# Nanobody mutations against a Xanthobacter DUF6968 protein

The target is a DUF6968 domain-containing protein from Xanthobacter.

Target sequence, possibly a single domain of the protein: MVILTHTLFIRGESGDTPVEIRLYQPEHLVEDIGESWGCRFEIDWPDETKSMVIHGVDALQALILSMMCVGVHLYVSEYHDDGVLYAPGREGGYGFPVTPNLRDLLVGRDKELF

Starting nanobody, numbered sequentially rather than by an antibody scheme: QLQLVESGGGLVQAGGSMRLSCAASGSDSFYFMGWHRQAPGKQRELVAAIFSGGTAYDDSVKGRFTISRDNTKNTVYLQMNSLKVEDTAVYYCARFQISGGKLYRYWGQGTQVTVSS

All structures and outcomes here are computed predictions, and none has been measured.

## 1. S52->G and F96->L

Combining S52->G in CDR2 with F96->L in CDR3 gives a mutant that scores above the starting sequence. Binder F96 has no consistent partner, whereas leucine rests against target L102. Binder position 52 only grazes target L65 as serine, and Q61 and L65 as glycine, while its neighbour F51 gains contact with target C69.

Leucine may fit this hydrophobic surface better than a rigid ring, and glycine may give CDR2 room to settle, but their contributions cannot be separated. Both are carried forward into the parent sequence, the best design so far.

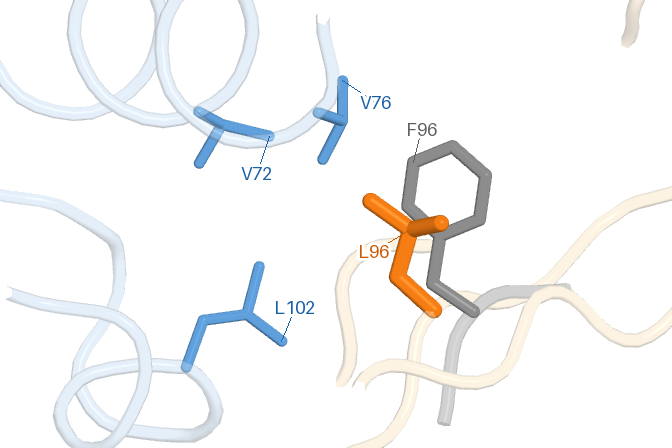
Binder F96->L beside target V72, V76 and L102, with the old side chain in gray, the new one in orange and target residues in blue. Here and below, any dashes link polar atoms that lie close in one sampled model; a bond that most other predictions lack is treated as absent in the text.

## 2. L96->M

With L96->M, the nanobody scores far below the parent sequence. Leucine lies against target L102, but the methionine mutant cannot be placed reliably on the target, so there are no new contacts to compare. Both residues are hydrophobic, which suggests that leucine's compact, branched shape matters here. Leucine stays.

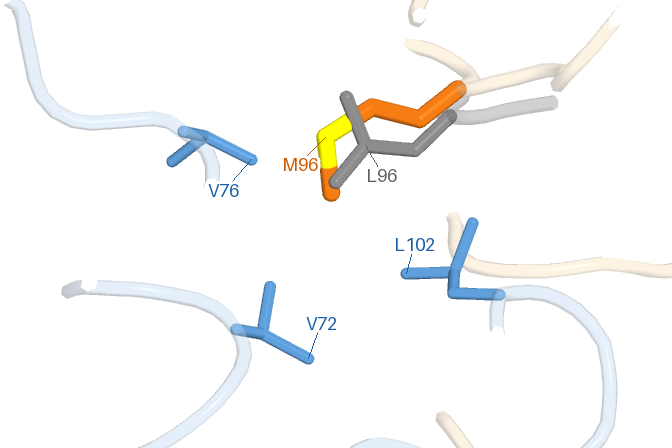
Binder L96->M with target V72, V76 and L102.

## 3. L103->F

The CDR3 mutation L103->F scores below the parent sequence. Binder L103 sits against target V76 and L105, both in helices. Phenylalanine keeps those partners and also reaches target L102, so lost contacts do not explain the drop. The larger ring may simply fit less comfortably, and it is not kept.

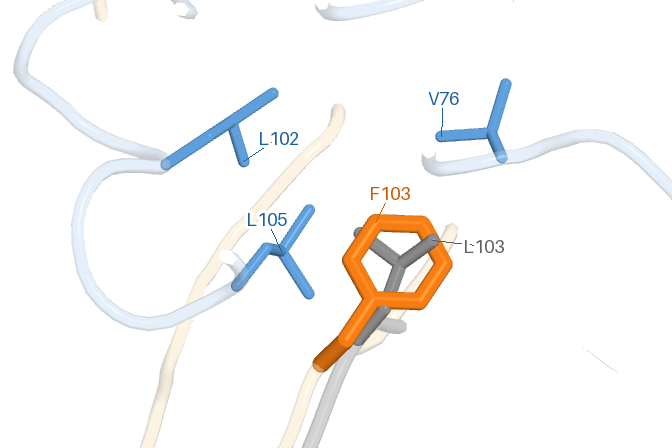
Binder L103->F near target V76, L102 and L105.

## 4. A56->L and R105->Q

Pairing A56->L in CDR2 with R105->Q in CDR3 puts the mutant far below the parent sequence. Beforehand, binder A56 brushes the target strand at M52, V53 and I54, while binder R105 leans on target V76 and hydrogen bonds to its backbone.

The mutant has no dependable modelled position. Leucine could crowd the strand, or the arginine contacts could be missed, and this pair alone cannot say which. Neither mutation is retained.

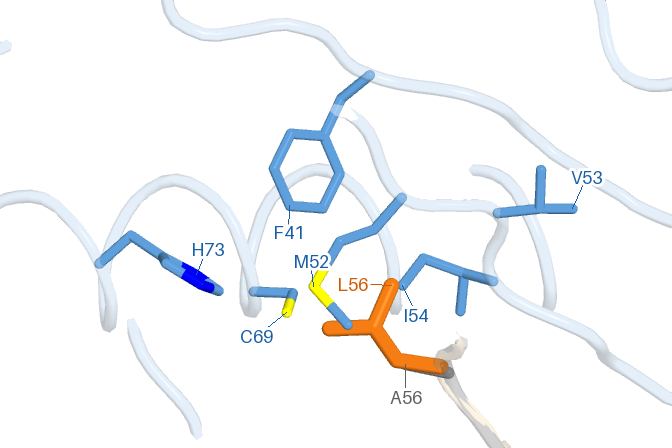
Binder A56->L, with the mutant superimposed on the earlier design's pose, among target F41, M52, V53, I54, C69 and H73.

## 5. T55->Q and L96->W

The mutant carrying T55->Q and L96->W scores far below the parent sequence. Binder position 55 keeps its main-chain hydrogen bond with target H55, an interaction that needs no particular side chain. At binder position 96, tryptophan contacts target V72 and V76 instead of L102. Further along CDR3, I98 loses target D104 and L103 loses target L105.

A bulky indole displacing the loop is a plausible reading, although the glutamine may contribute. Both are dropped.

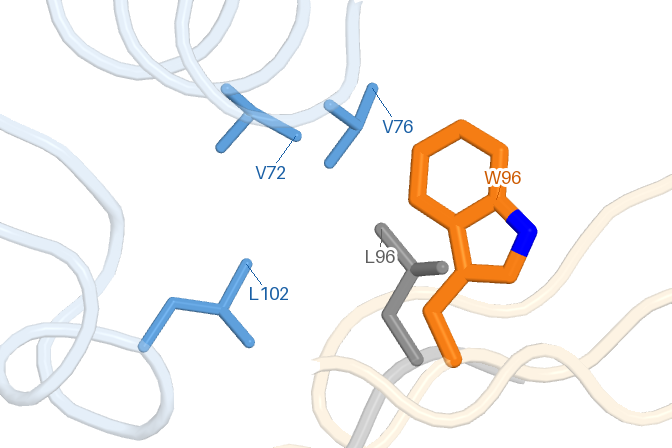
Binder L96->W alongside target V72, V76 and L102.

## 6. I98->R and R105->F

Together, I98->R and R105->F score below the parent sequence. Binder I98 touches target L102, D104 and L105. Arginine keeps the leucine contacts, forms a salt bridge with target D104 and hydrogen bonds to the backbone of target N101. Binder F105 still meets target V76, but its ring cannot donate the hydrogen bond that arginine does.

Elsewhere, binder L103 gains target Y75 and L102, but binder L96 leaves target L102, and binder D59 loses its packing and backbone pairing with target S51. These losses may outweigh the new polar contacts. The parent sequence stands.

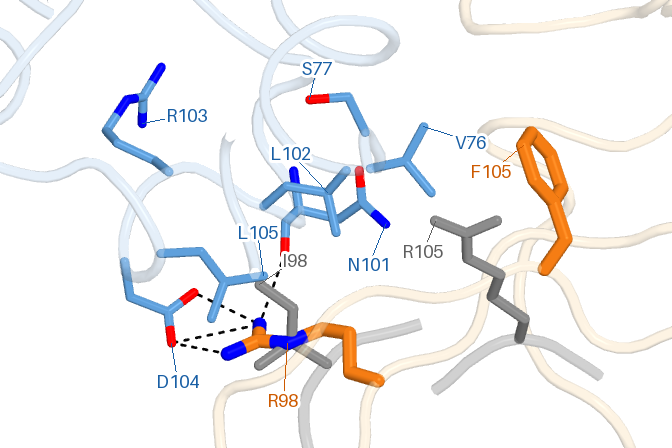
Binder I98->R and R105->F with target V76, S77 and N101 through L105.

## 7. G53->S

G53->S in CDR2 lands below the parent sequence. Glycine only skims target Q61, while serine hydrogen bonds to it, so the contacts do not account for the result. Glycine allows backbone angles that are costly for other residues, and this turn may depend on that freedom. It remains in place.

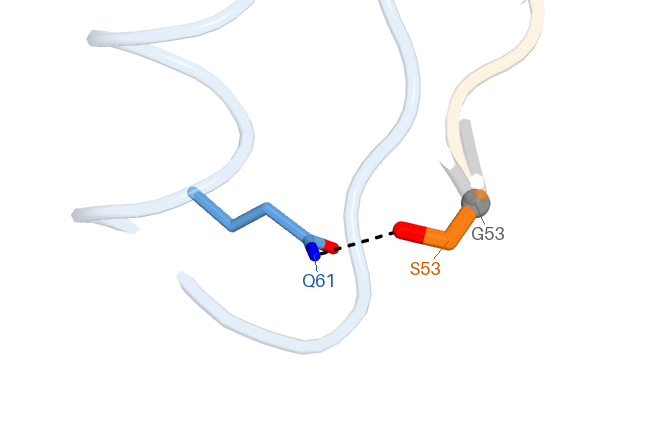
Binder G53->S next to target Q61.

## 8. Y31->F

In CDR1, Y31->F scores below the parent sequence. Either ring lies against target N101, and no contact change explains the difference. The tyrosine hydroxyl might suit a polar, partly solvated spot better than a bare ring does. Tyrosine is retained.

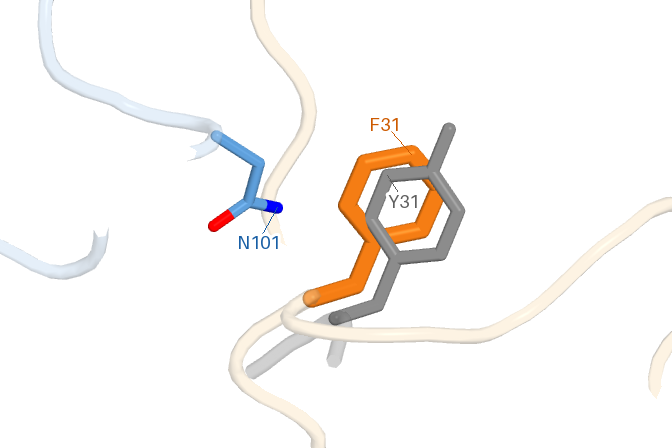
Binder Y31->F beside target N101.

## 9. I98->S

The I98->S mutant scores far above the parent sequence. Isoleucine offers only nonpolar contact to target L102, D104 and L105. Serine still touches the leucines, but also hydrogen bonds to target D104 and engages the backbone of target N101 through both its hydroxyl and its main chain.

The surrounding loop joins in: binder Q97 hydrogen bonds to the backbone of target N101, and the backbone of binder G100 to target D104, although binder F32 loses target V72. A small polar residue probably lets CDR3 approach more closely than isoleucine or arginine allows. This mutant becomes the parent sequence.

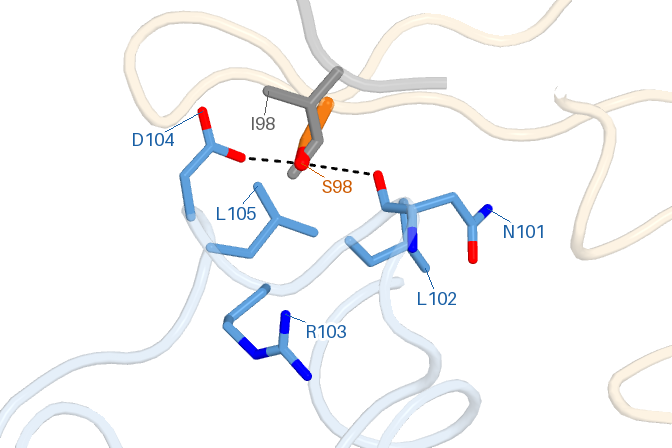
Binder I98->S with target N101, L102, R103, D104 and L105.

## 10. F30->N

F30->N in CDR1 scores about level with the parent sequence. Phenylalanine has no lasting target contact, while the asparagine mutant makes a backbone hydrogen bond to target N101. Binder F32 moves from target T99 to C69 and V72, and binder F51 gains target I54. Meanwhile, binder Y31 loses target P100, and binder G52 loses its backbone hydrogen bond to target Q61. The gains and losses may cancel, and the mutation is not adopted.

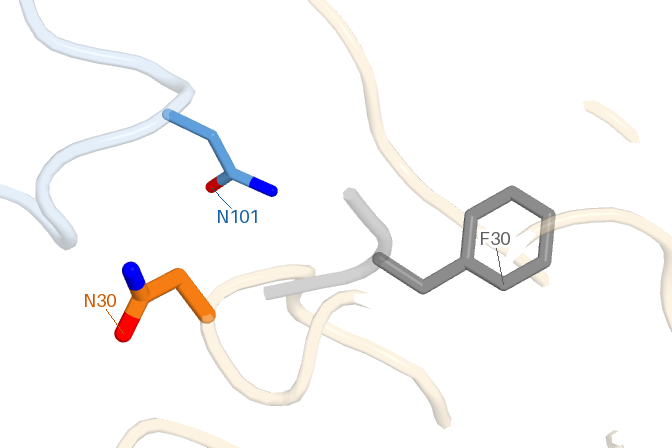
Binder F30->N near target N101, with the old binder superimposed on the new pose.

## 11. D28->V

D28->V in CDR1 lifts the mutant above the parent sequence. Neither aspartate nor valine holds a contact with the target. Binder F32 exchanges target T99 for C69 and V72, binder Y31 leaves target P100, and binder G52 gives up its hydrogen bond to target Q61.

The same shifts accompany F30->N without benefit, so they do not explain the gain by themselves. An indirect effect on loop shape or charge is possible. Valine joins the parent sequence.

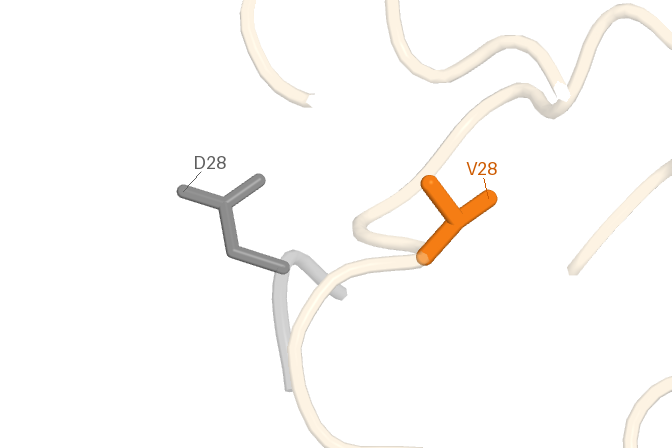
Binder D28->V, with the old binder superimposed on the new pose and no target residue close enough to draw.

## 12. F51->T

With F51->T in CDR2, the design scores below the parent sequence. Phenylalanine spans target L65, C69 and T99, whereas threonine reaches only T99. Binder F32 also loses target C69, and binder G101 loses its backbone hydrogen bond to target D104. Threonine seems too short and polar to cover this hydrophobic helix face, so the ring stays.

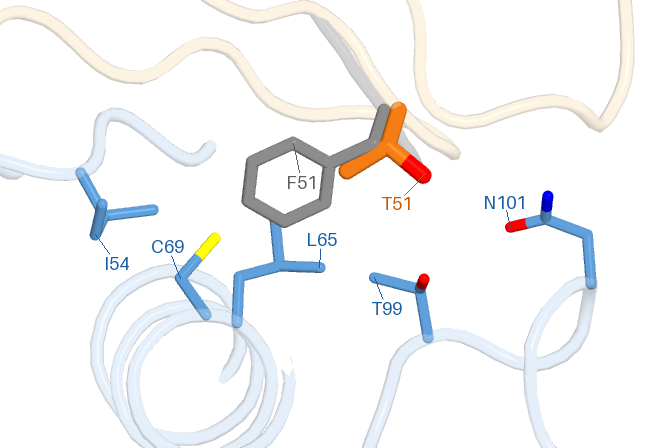
Binder F51->T among target I54, L65, C69, T99 and N101.

## 13. R105->K

R105->K scores about the same as the parent sequence. Here binder R105 hydrogen bonds to the backbone of target V76 and forms a salt bridge with target D81. Lysine keeps the charge but merely brushes target V76. The arginine contacts apparently add little, perhaps because water competes for them. The parent sequence is unchanged.

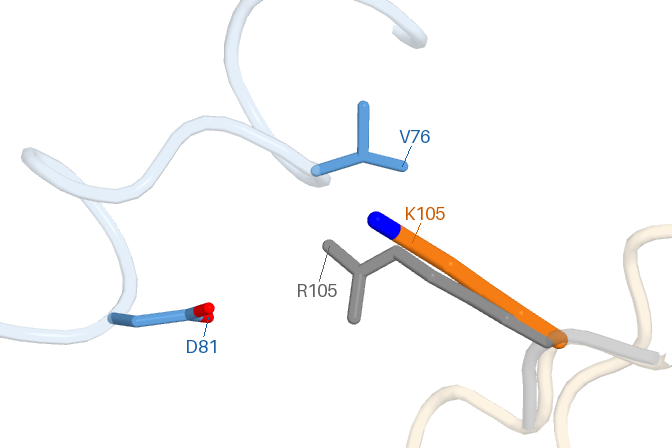
Binder R105->K with target V76 and D81.

## 14. F30->N with V28 present

Made in the sequence that now carries V28, F30->N comes out roughly even with the parent sequence. Both phenylalanine and asparagine make only glancing contact with target N101. Similar results in both backgrounds suggest that this side chain contributes little to the interface. Phenylalanine remains.

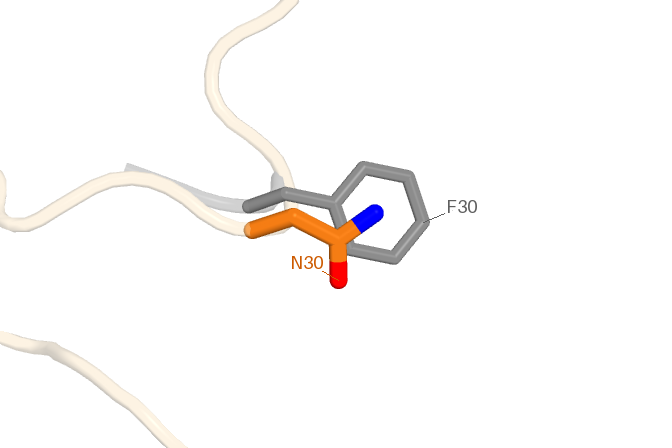
Binder F30->N, with no target residue near enough to be shown.

## 15. R105->Q

On its own, R105->Q scores on a par with the parent sequence. Glutamine gives up arginine's interactions with target V76 and D81 and finds no stable replacement, so even the positive charge looks dispensable. This points to A56->L as the likelier problem in mutant 4, though the parent sequence differs between the two. Glutamine is not carried forward.

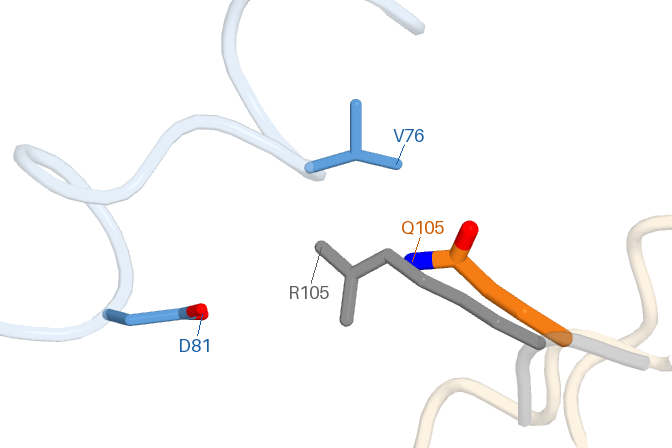
Binder R105->Q beside target V76 and D81.

## 16. Y57->R and D58->S

The CDR2 pair Y57->R and D58->S scores below the parent sequence. Like tyrosine, binder R57 pairs with the backbone of target V53 and lies against target H55. It adds a hydrogen bond to that histidine and a salt bridge with target E31.

Serine, however, replaces binder D58's salt bridge to target K50 with faint contact at target S51 and M52. Binder L46 loses its backbone hydrogen bond to target K50 and binder K62 leaves target V53, while binder F51 gains target I54. Loosening along the strand may outweigh the additions, but neither mutation is isolated. Both are set aside.

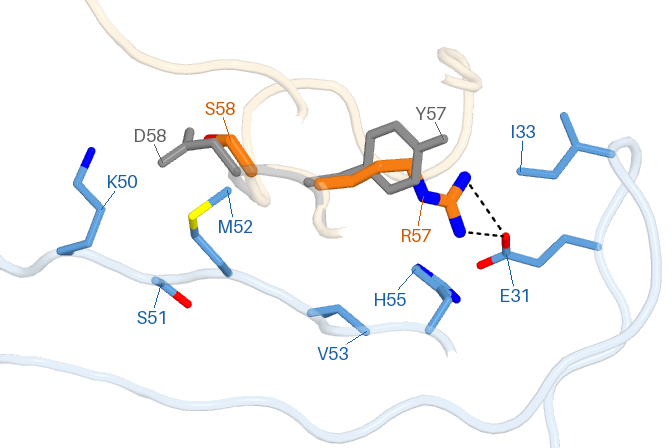
Binder Y57->R and D58->S with target E31, I33, K50 through V53, and H55.

## 17. D58->N and G101->N

A mutant with D58->N in CDR2 and G101->N in CDR3 falls below the parent sequence. Neutral binder N58 cannot form aspartate's salt bridge to target K50 and only grazes target S51 and M52. Binder L46 again loses its hydrogen bond to that lysine. At binder position 101, glycine's backbone hydrogen bond to target D104 gives way to marginal contact with target D104 and L105.

Either the lost charge or reduced loop flexibility could be responsible, and neither mutation is kept.

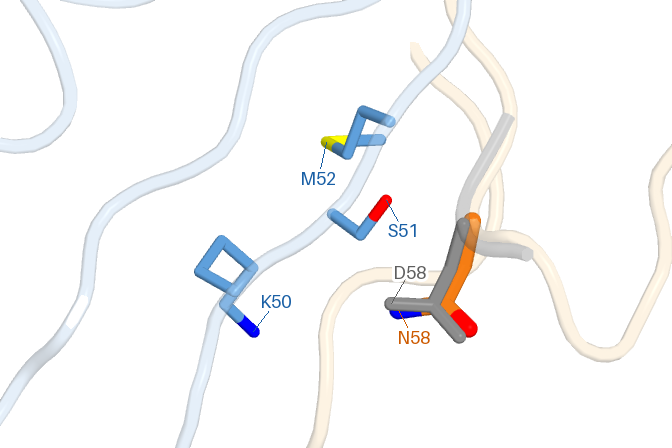
Binder D58->N near target K50, S51 and M52.

## 18. F32->L and Y57->R

Combining F32->L with Y57->R leaves the mutant far below the parent sequence. Binder F32 covers target C69 and V72, while leucine touches target V72 and T99. Binder R57 again preserves tyrosine's contacts and adds polar interactions with target E31 and H55, and binder F51 gains target I54.

However, binder Y31, K62 and L96 lose target N101, V53 and L102, respectively. Removing the CDR1 ring may unsettle the neighbouring loops, but arginine is never tested alone and could share the blame. The parent sequence is retained.

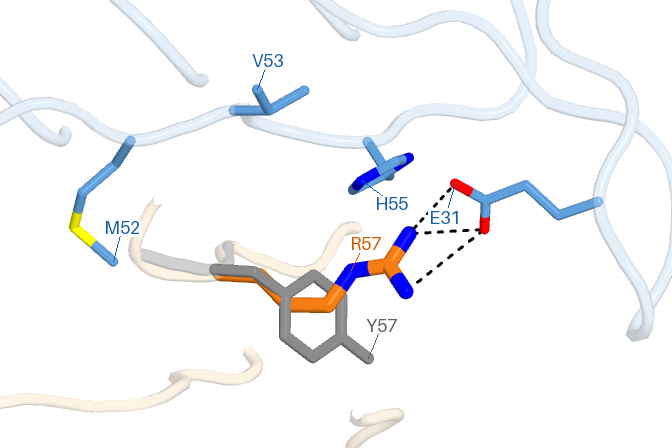
Binder Y57->R with target E31, M52, V53 and H55.

## The final design and what the target wants

The best design overall is mutant 11, which carries D28->V, S52->G, F96->L and I98->S. It scores far above the starting nanobody, and its interface is predicted with confidence.

Final sequence: QLQLVESGGGLVQAGGSMRLSCAASGSVSFYFMGWHRQAPGKQRELVAAIFGGGTAYDDSVKGRFTISRDNTKNTVYLQMNSLKVEDTAVYYCARLQSSGGKLYRYWGQGTQVTVSS

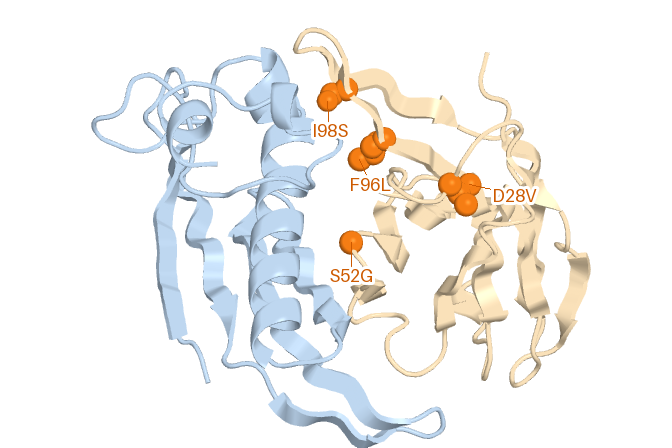
The whole final complex, with the target in pale blue, the binder in pale orange and side chains that differ from the start as orange spheres.

Along the target strand from K50 to H55, the predictions favor backbone pairing through binder T55, Y57 and D59, supported by framework L46 and K62. Acidic side chains at binder 58 and 59 complement target K50 and R40. Glycine is preferred to serine at binder 53, and binder 56 probably needs to stay small.

Against the target helices, the predictions favor hydrophobic residues of particular shapes. Binder F32 and F51 between them cover target L65, C69 and V72, while binder L96 and L103 meet target V76, L102 and L105. Around target N101 and D104, the preference is for a small polar serine at binder 98, the backbone of binder G100 and G101, and tyrosine at binder 31. Valine is favored over aspartate at binder 28 despite lacking a steady contact, while binder 30 tolerates asparagine and binder 105 tolerates lysine or glutamine.

In the binder, the predictions argue against methionine at 96, phenylalanine at 103 and threonine at 51. Less directly, they also disfavor aromatic bulk at 96, a smaller residue at 32 and loss of the charge at 58. Extra salt bridges from arginine at 57 or 98 bring no net gain in the combinations tried, so the predictions favor a close fit that preserves the surrounding interface.